The target was a BLUF domain-containing protein from Sphingomonadaceae.

Target sequence: MKRLLYISTARSILHASELDDLLLKAREANSRVGITGLLIVGGRRFLQVLEGADEAIAATYERIRHDPRHFALVKLHDKEVGSRAFGSWAMGFEQVVDG

Starting minibinder sequence: QKSKKFIYKAYAIGFALKLFKKLVKSKKKKGINTSERRERISGLIELFREVIEEMEEIKKEFKETETGKEVKIMEKIIKVLKKMLKIMKKLKKQ

All structures and effects on binding described here were computed predictions, and none was measured.

## Design 1

The starting binder, the first reference, received Tyr8Ala + Phe15Leu + Ile58Lys. Phe15, on its first helix, grazed target Ile7 and Arg45, while Tyr8 and Ile58 had no stable target contact.

The design was predicted to bind better. Leu15 packed against target Arg45, and the other two positions stayed out of contact. Leucine may have fitted better than the bulkier ring, although its effect was not isolated. All three mutations were carried into the new reference.

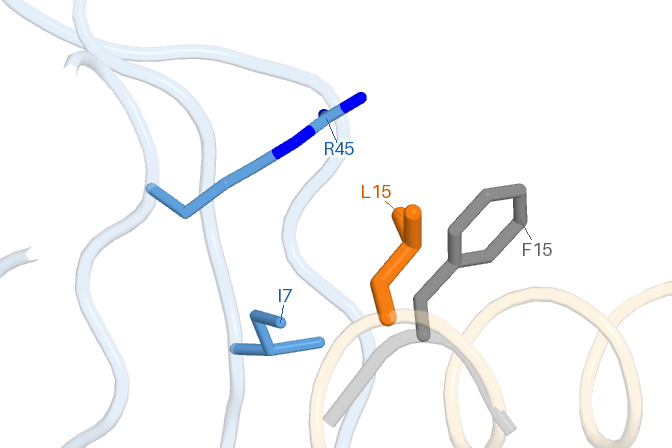
Phe15Leu, with the old side chain in gray, the new one in orange, and target Ile7 and Arg45 in blue. These views use one predicted model apiece and draw its polar contacts as dashes; a bond that most other predictions lack is treated as absent in the text.

## Design 2

Ala16Tyr + Gly43Val enlarged a small residue on each of the first two helices. Ala16 had rested on target Leu47, and Gly43 had lain near target Ala85 and Phe86.

Computed binding went down. Tyr16 reached target Ile7, Arg45, Phe46 and Leu47 and made backbone hydrogen bonds, while Val43 met target Arg3, Ala85 and Phe86. However, binder Ala12, Leu19 and Lys22 lost contacts, suggesting that the tyrosine made room for itself at its neighbors' expense.

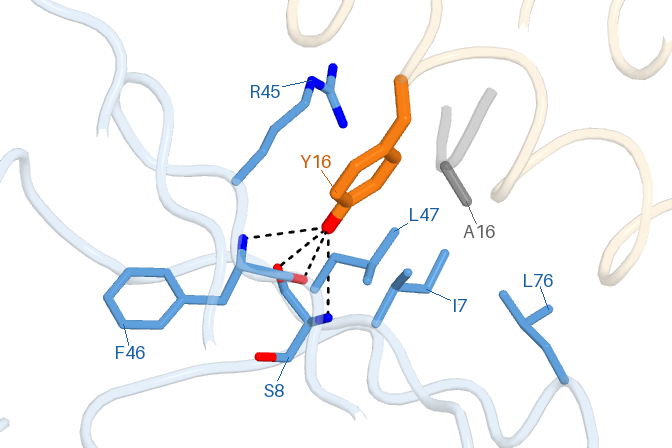
Ala16Tyr beside target Ile7, Ser8, Arg45, Phe46 and Leu47.

## Design 3

Next came Leu23Arg + Arg40Lys + Glu50Thr. Leu23 had packed against target Ile40, Glu94 and Val96. On the second helix, Arg40 and Glu50 had formed salt bridges with target Glu94 and Arg3, respectively.

This design ranked far lower than the reference, and the binder shifted. Lys40 kept its salt bridge, but Arg23 and Thr50 hardly reached the target. Placing a charge on a largely nonpolar patch and removing the partner of target Arg3 were both plausible causes.

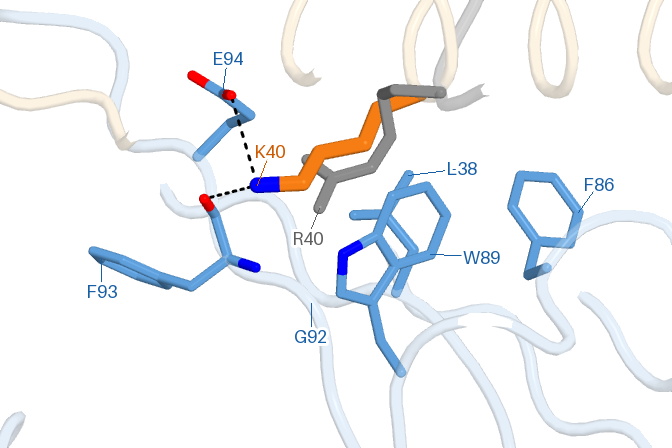
Arg40Lys among target Leu38, Trp89, Phe93 and Glu94.

## Design 4

Ala12Val + Phe20Ile + Arg40Phe altered three interface residues. Ala12 had touched target Val74, and Phe20 had spanned target Leu5, Ile40 and Leu47. Besides its salt bridge, Arg40 had lain against target Leu38, Phe86 and Trp89.

The combination was predicted to be strongly deleterious. Val12 added target Ile7 and Leu76, but Ile20 retained only Leu47, and Phe40 only Leu38. Reduced coverage of the target's hydrophobic strands, crowding at position 12 and the missing salt bridge could each have contributed.

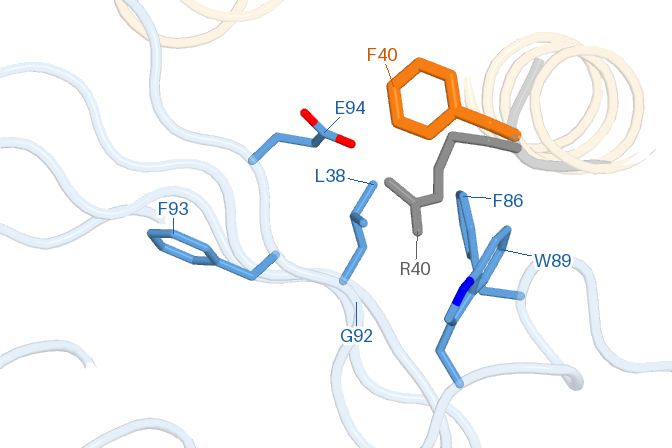
Arg40Phe with target Leu38, Phe86, Trp89 and Glu94.

## Design 5

Glu39Gln + Gly43Ile + Glu54Gln all lay on the second helix. Glu39 had hydrogen-bonded to target Ser88 and Glu54 to target His77, while Gly43 had made only glancing contact.

Computed binding stayed about level, and the reference was kept. Both hydrogen bonds disappeared, Gln39 leaned on target Trp89, and Ile43 packed against target Ala85 and Phe86. Either those bonds mattered little or the added packing offset their loss.

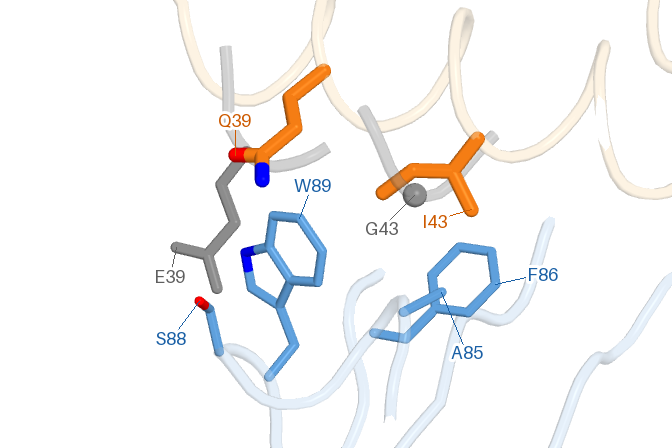
Gly43Ile and Glu39Gln near target Ala85, Phe86, Ser88 and Trp89.

## Design 6

Ala12Leu + Glu54Arg replaced the alanine that sat on target Val74 and the glutamate bonded to target His77.

The design was predicted to bind far worse. It could not be placed confidently on the target, so no contacts were available to explain why. Both larger residues tried at position 12 had come with steep drops, hinting at limited room, but a long, positive side chain beside target His77 might also have been responsible.

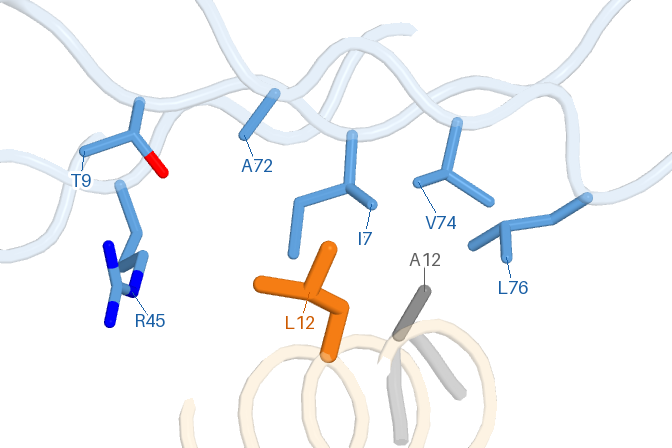
Ala12Leu with target Ile7, Val74 and Leu76.

## Design 7

In Leu15Thr + Glu46Ala, the outgoing leucine had packed against target Arg45. The glutamate had formed a salt bridge with target Arg3 and touched Ala85.

The pair was predicted to be neutral and was not kept. Thr15 contacted target Ile7 and Arg45, whereas Ala46 gave up the salt bridge. That bridge seemed dispensable, perhaps because binder Glu50 still paired with the same arginine.

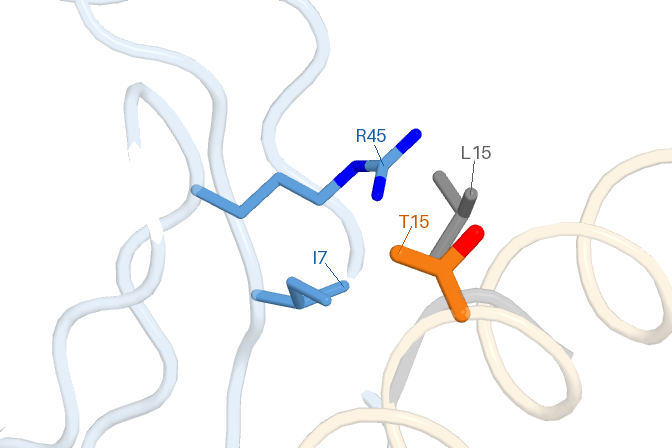
Leu15Thr next to target Ile7 and Arg45.

## Design 8

Leu47Asn + Glu54Gln put two amides on the second helix. Binder Leu47 had lightly brushed target Arg3, Leu5 and His77, and Glu54 had bonded to that histidine.

Computed binding fell sharply, and no reliable binding arrangement emerged. Because Glu54Gln had been tolerated in design 5, Leu47Asn was the likelier cause. Despite its light contacts, the leucine may have sealed the interface or supported the binder's helices in a way that polar asparagine could not.

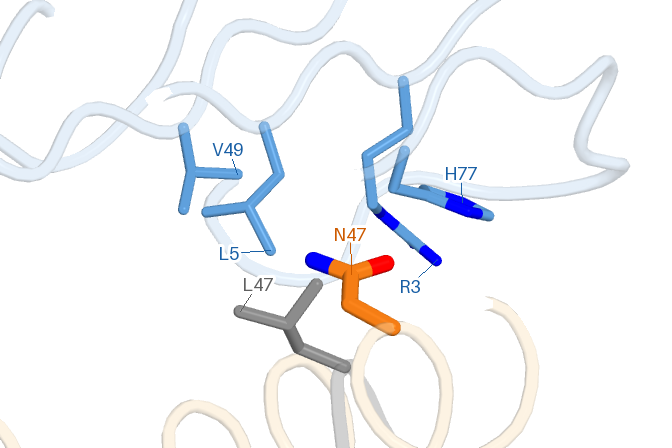
Leu47Asn with target Arg3, Leu5, Val49 and His77.

## Design 9

This design carried Lys9Met + Gly43Met + Glu50Lys. Lys9 had touched target Leu76, and Gly43 had skirted target Ala85 and Phe86. Glu50 had engaged target Arg3, His77 and Lys79.

It ranked lower, and the binder moved on the target. Met9 met target Val74 and Met43 packed against Ala85 and Phe86, but Lys50 brought a positive charge close to target Arg3. Repulsion was a likely contributor and, together with design 3, suggested that this basic patch preferred an acidic partner.

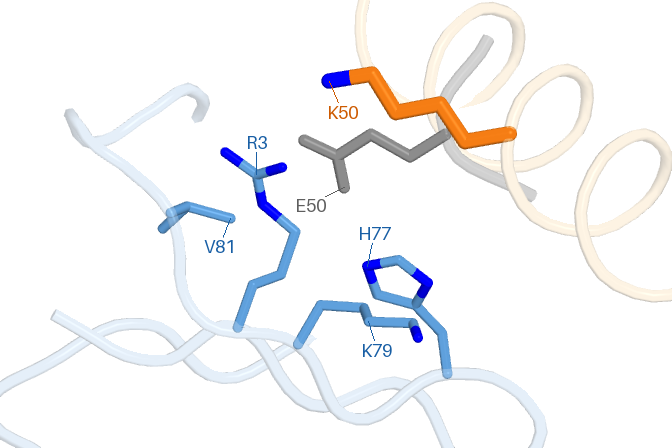
Glu50Lys facing target Arg3, His77, Lys79 and Val81.

## Design 10

Val24Ile + Lys27Phe changed the far end of the first helix. Val24 had made no lasting target contact, while Lys27 had formed a salt bridge with target Glu94.

Computed binding went up, and this design became the reference. Ile24 stayed out of contact, and Phe27 packed against target Glu94. Binder Glu39 and Arg40 gained hydrogen bonds to the backbone of target Ser88 and Phe93, respectively, while moving off Trp89. The ring may have helped seat this end of the binder while Arg40 still balanced the glutamate's charge, but neither mutation was tested alone.

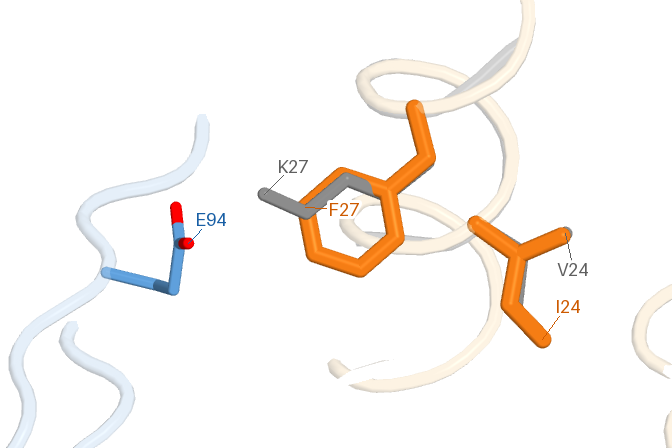
Lys27Phe and Val24Ile with target Glu94.

## Design 11

Glu39Arg + Val51Met was applied to the new reference. Glu39 had hydrogen-bonded to the target loop at Gly87 and Ser88, and Val51 had touched target His77.

The design ranked about the same and was set aside. Arg39 lost the backbone bonds but still bonded to target Ser88 and lay against Trp89, while Met51 added target Leu5. The loop appeared to accept either charge.

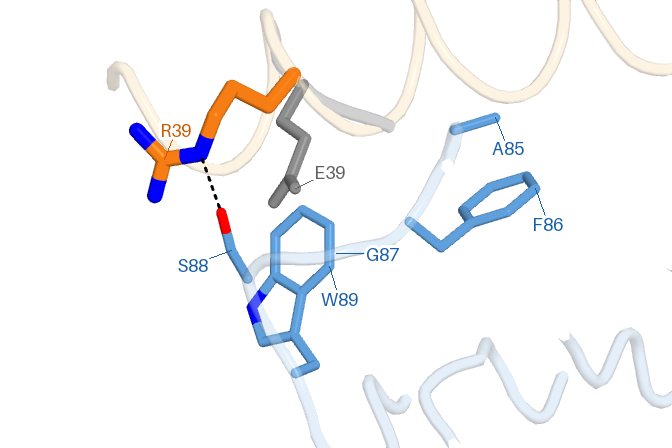
Glu39Arg along the target loop from Ala85 to Trp89.

## Design 12

Of the residues replaced in Leu17Ile + Leu23Arg + Gly43Ala, only Leu23 had made firm contact, with target Ile40, Glu94 and Val96.

Predicted binding was much worse. Ile17 made no stable contact, Ala43 touched target Phe86, and Arg23 held on to Val96 alone. The binder shifted, and its Ala16, Leu19 and Phe20 lost packing on the target's strands. As in design 3, arginine seemed a poor match for this patch.

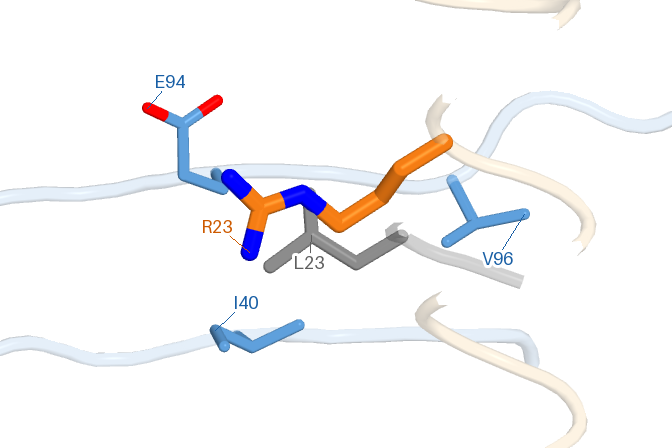
Leu23Arg in overlaid binders, with target Ile40, Glu94 and Val96.

## Design 13

Tyr11Arg + Glu36Val replaced a tyrosine that had skimmed target Arg45 and a glutamate that had rested on target Trp89.

These mutations were predicted to be neutral, leaving the reference unchanged. Arg11 had no persistent contact, and Val36 scarcely reached the tryptophan. Both positions probably contributed little to the interface.

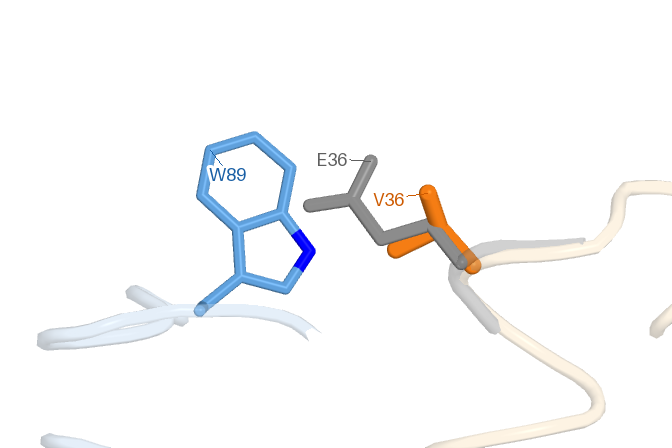
Glu36Val beside target Trp89.

## Design 14

Arg40Lys + Gly43Ala + Phe48Leu followed. Arg40 had touched target Leu38, paired with Glu94 and bonded to the backbone of Phe93. Gly43 had made faint contact, and Phe48 none that persisted.

Computed binding was essentially unchanged, and the reference stood. Lys40 reproduced the arginine's interactions and added target Trp89, Ala43 met target Ala85 and Phe86, and Leu48 stayed clear. Lysine thus looked an adequate substitute, pointing to the other mutations as the cause of the drop in design 3.

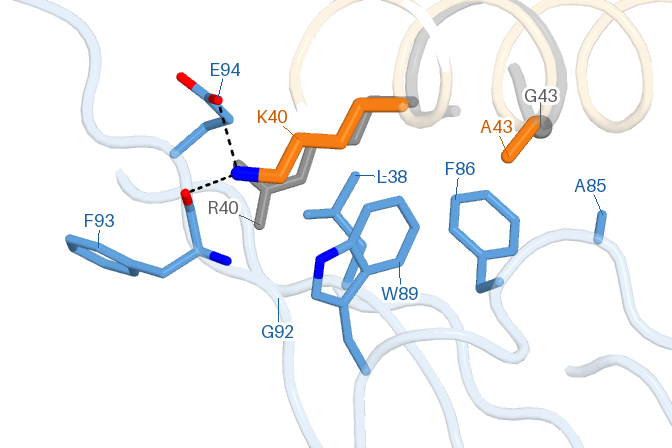
Arg40Lys and Gly43Ala with target Leu38, Ala85, Phe86, Trp89, Phe93 and Glu94.

## Design 15

Ile13Asp + Leu23Arg + Leu44Met exchanged three hydrophobic residues. Ile13 had grazed target Leu76, Leu23 had covered target Ile40, Glu94 and Val96, and Leu44 had packed against target Phe86.

The design ranked far lower, and its placement was too uncertain to read contacts from. Every design containing Leu23Arg had dropped steeply, each with different companions, which implicated the arginine. A charge at position 13 may have added to the cost.

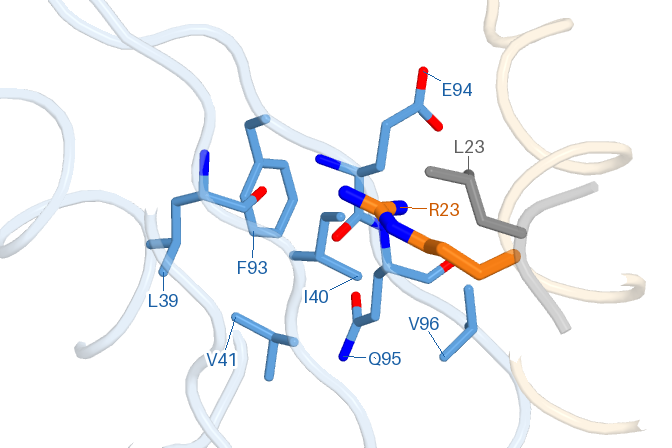
Leu23Arg, overlaid on the reference's position, with target Ile40, Glu94 and Val96.

## Design 16

Lys22Gly + Glu39His + Arg40Val replaced three side chains that had hydrogen-bonded to the target's backbone: Lys22 at Val97, Glu39 at Gly87 and Ser88, and Arg40 at Phe93.

The design was predicted to bind about as well as the reference and was not adopted. Gly22 made almost no contact, His39 bonded to target Ser88 and touched Trp89, and Val40 packed against target Leu38 and Trp89. The backbone bonds and the salt bridge to target Glu94 were apparently replaceable, so losing that bridge was unlikely to explain design 4 alone.

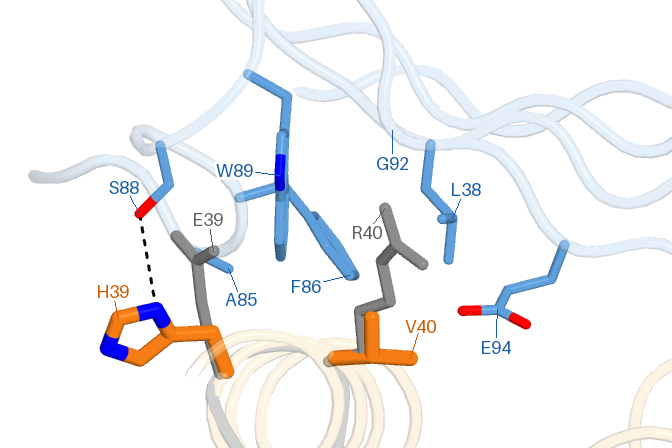
Arg40Val and Glu39His with target Leu38, Ser88, Trp89 and Glu94.

## Design 17

In Leu19Trp + Gly43Ala + Met55Tyr, the original Leu19 had sat on target Leu47. Gly43 had been near target Ala85 and Phe86, and Met55 had lacked stable contact.

The set was predicted to be highly deleterious. Trp19 left target Leu47 for Gly42, Arg45, Val96 and Asp98, and binder Phe20 lost target Leu5. Ala43 packed against the loop, and Tyr55 bonded to the backbone of target Leu76. The bulky tryptophan may have disturbed central packing that the new contacts could not replace.

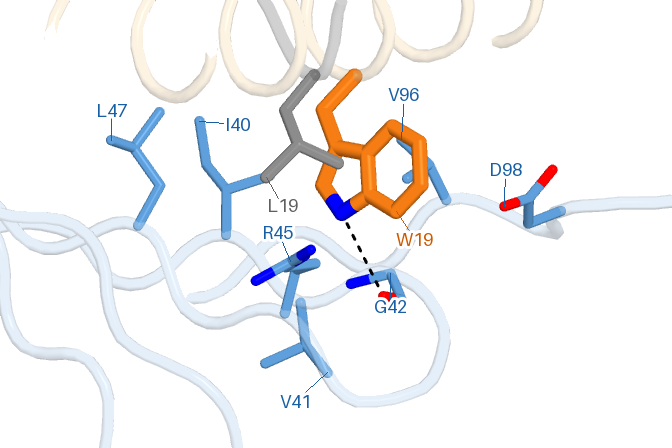
Leu19Trp among target Gly42, Arg45, Leu47, Val96 and Asp98.

## Design 18

Leu19Trp + Leu44Met replaced the leucines that had contacted target Leu47 and Phe86, respectively.

Computed binding went down relative to the reference. Met44 preserved the contact with target Phe86, while Trp19 again traded target Leu47 for Gly42, Arg45, Val96 and Asp98. The repeat made tryptophan the likelier liability, although the contacts did not clearly explain why this drop was smaller than that of design 17.

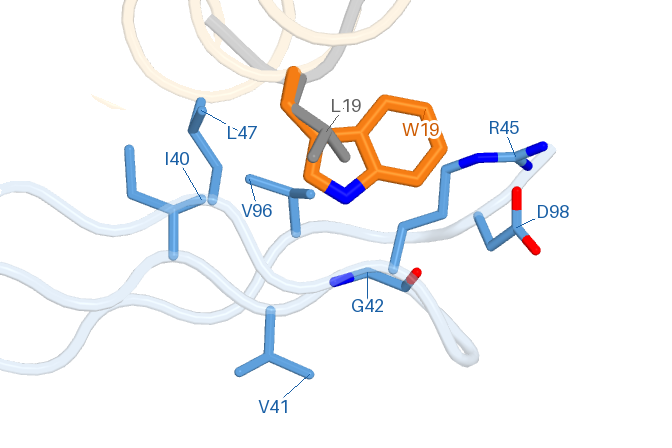
Leu19Trp with target Ile40, Gly42, Arg45, Leu47, Val96 and Asp98.

## The final design and what the predictions favored

Design 10 was the best overall and was predicted to bind far better than the starting binder, with a confidently modelled interface. It carried Tyr8Ala + Phe15Leu + Val24Ile + Lys27Phe + Ile58Lys.

Final sequence: QKSKKFIAKAYAIGLALKLFKKLIKSFKKKGINTSERRERISGLIELFREVIEEMEEKKKEFKETETGKEVKIMEKIIKVLKKMLKIMKKLKKQ

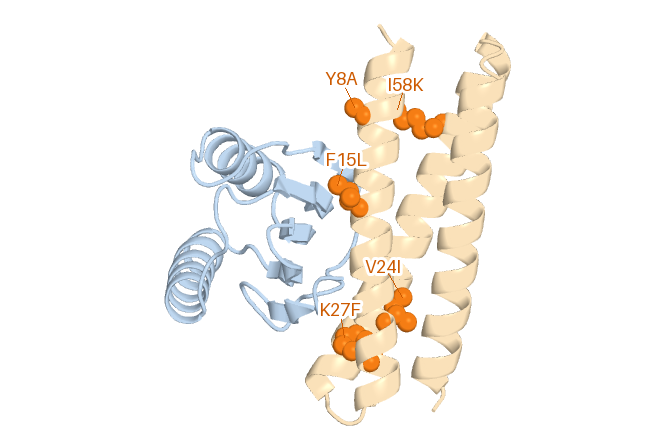
The final complex, with the target in pale blue, the binder in pale orange and the mutated side chains as orange spheres.

Because mutations came in groups, the preferences of single positions remained inferences. The predictions favored a nonpolar face on the binder's first helix, fitted to target Leu5, Ile40, Leu47, Val74 and Val96. That meant small residues at binder positions 12 and 16, leucines at 19 and 23, and phenylalanine at 20. Leu15 against target Arg45 and Phe27 against target Glu94 accompanied the predicted gains.

On the second helix, the predictions favored a hydrophobic residue at 47 and an acidic one at 50, facing target Arg3, His77 and Lys79. Binder positions 36, 39, 43 and 46 were more permissive, and position 40 accepted arginine, lysine or valine. The changes to avoid were arginine at 23, asparagine at 47, loss of the acid at 50, and extra bulk at 12, 16 or 19, even where the larger side chain touched more of the target.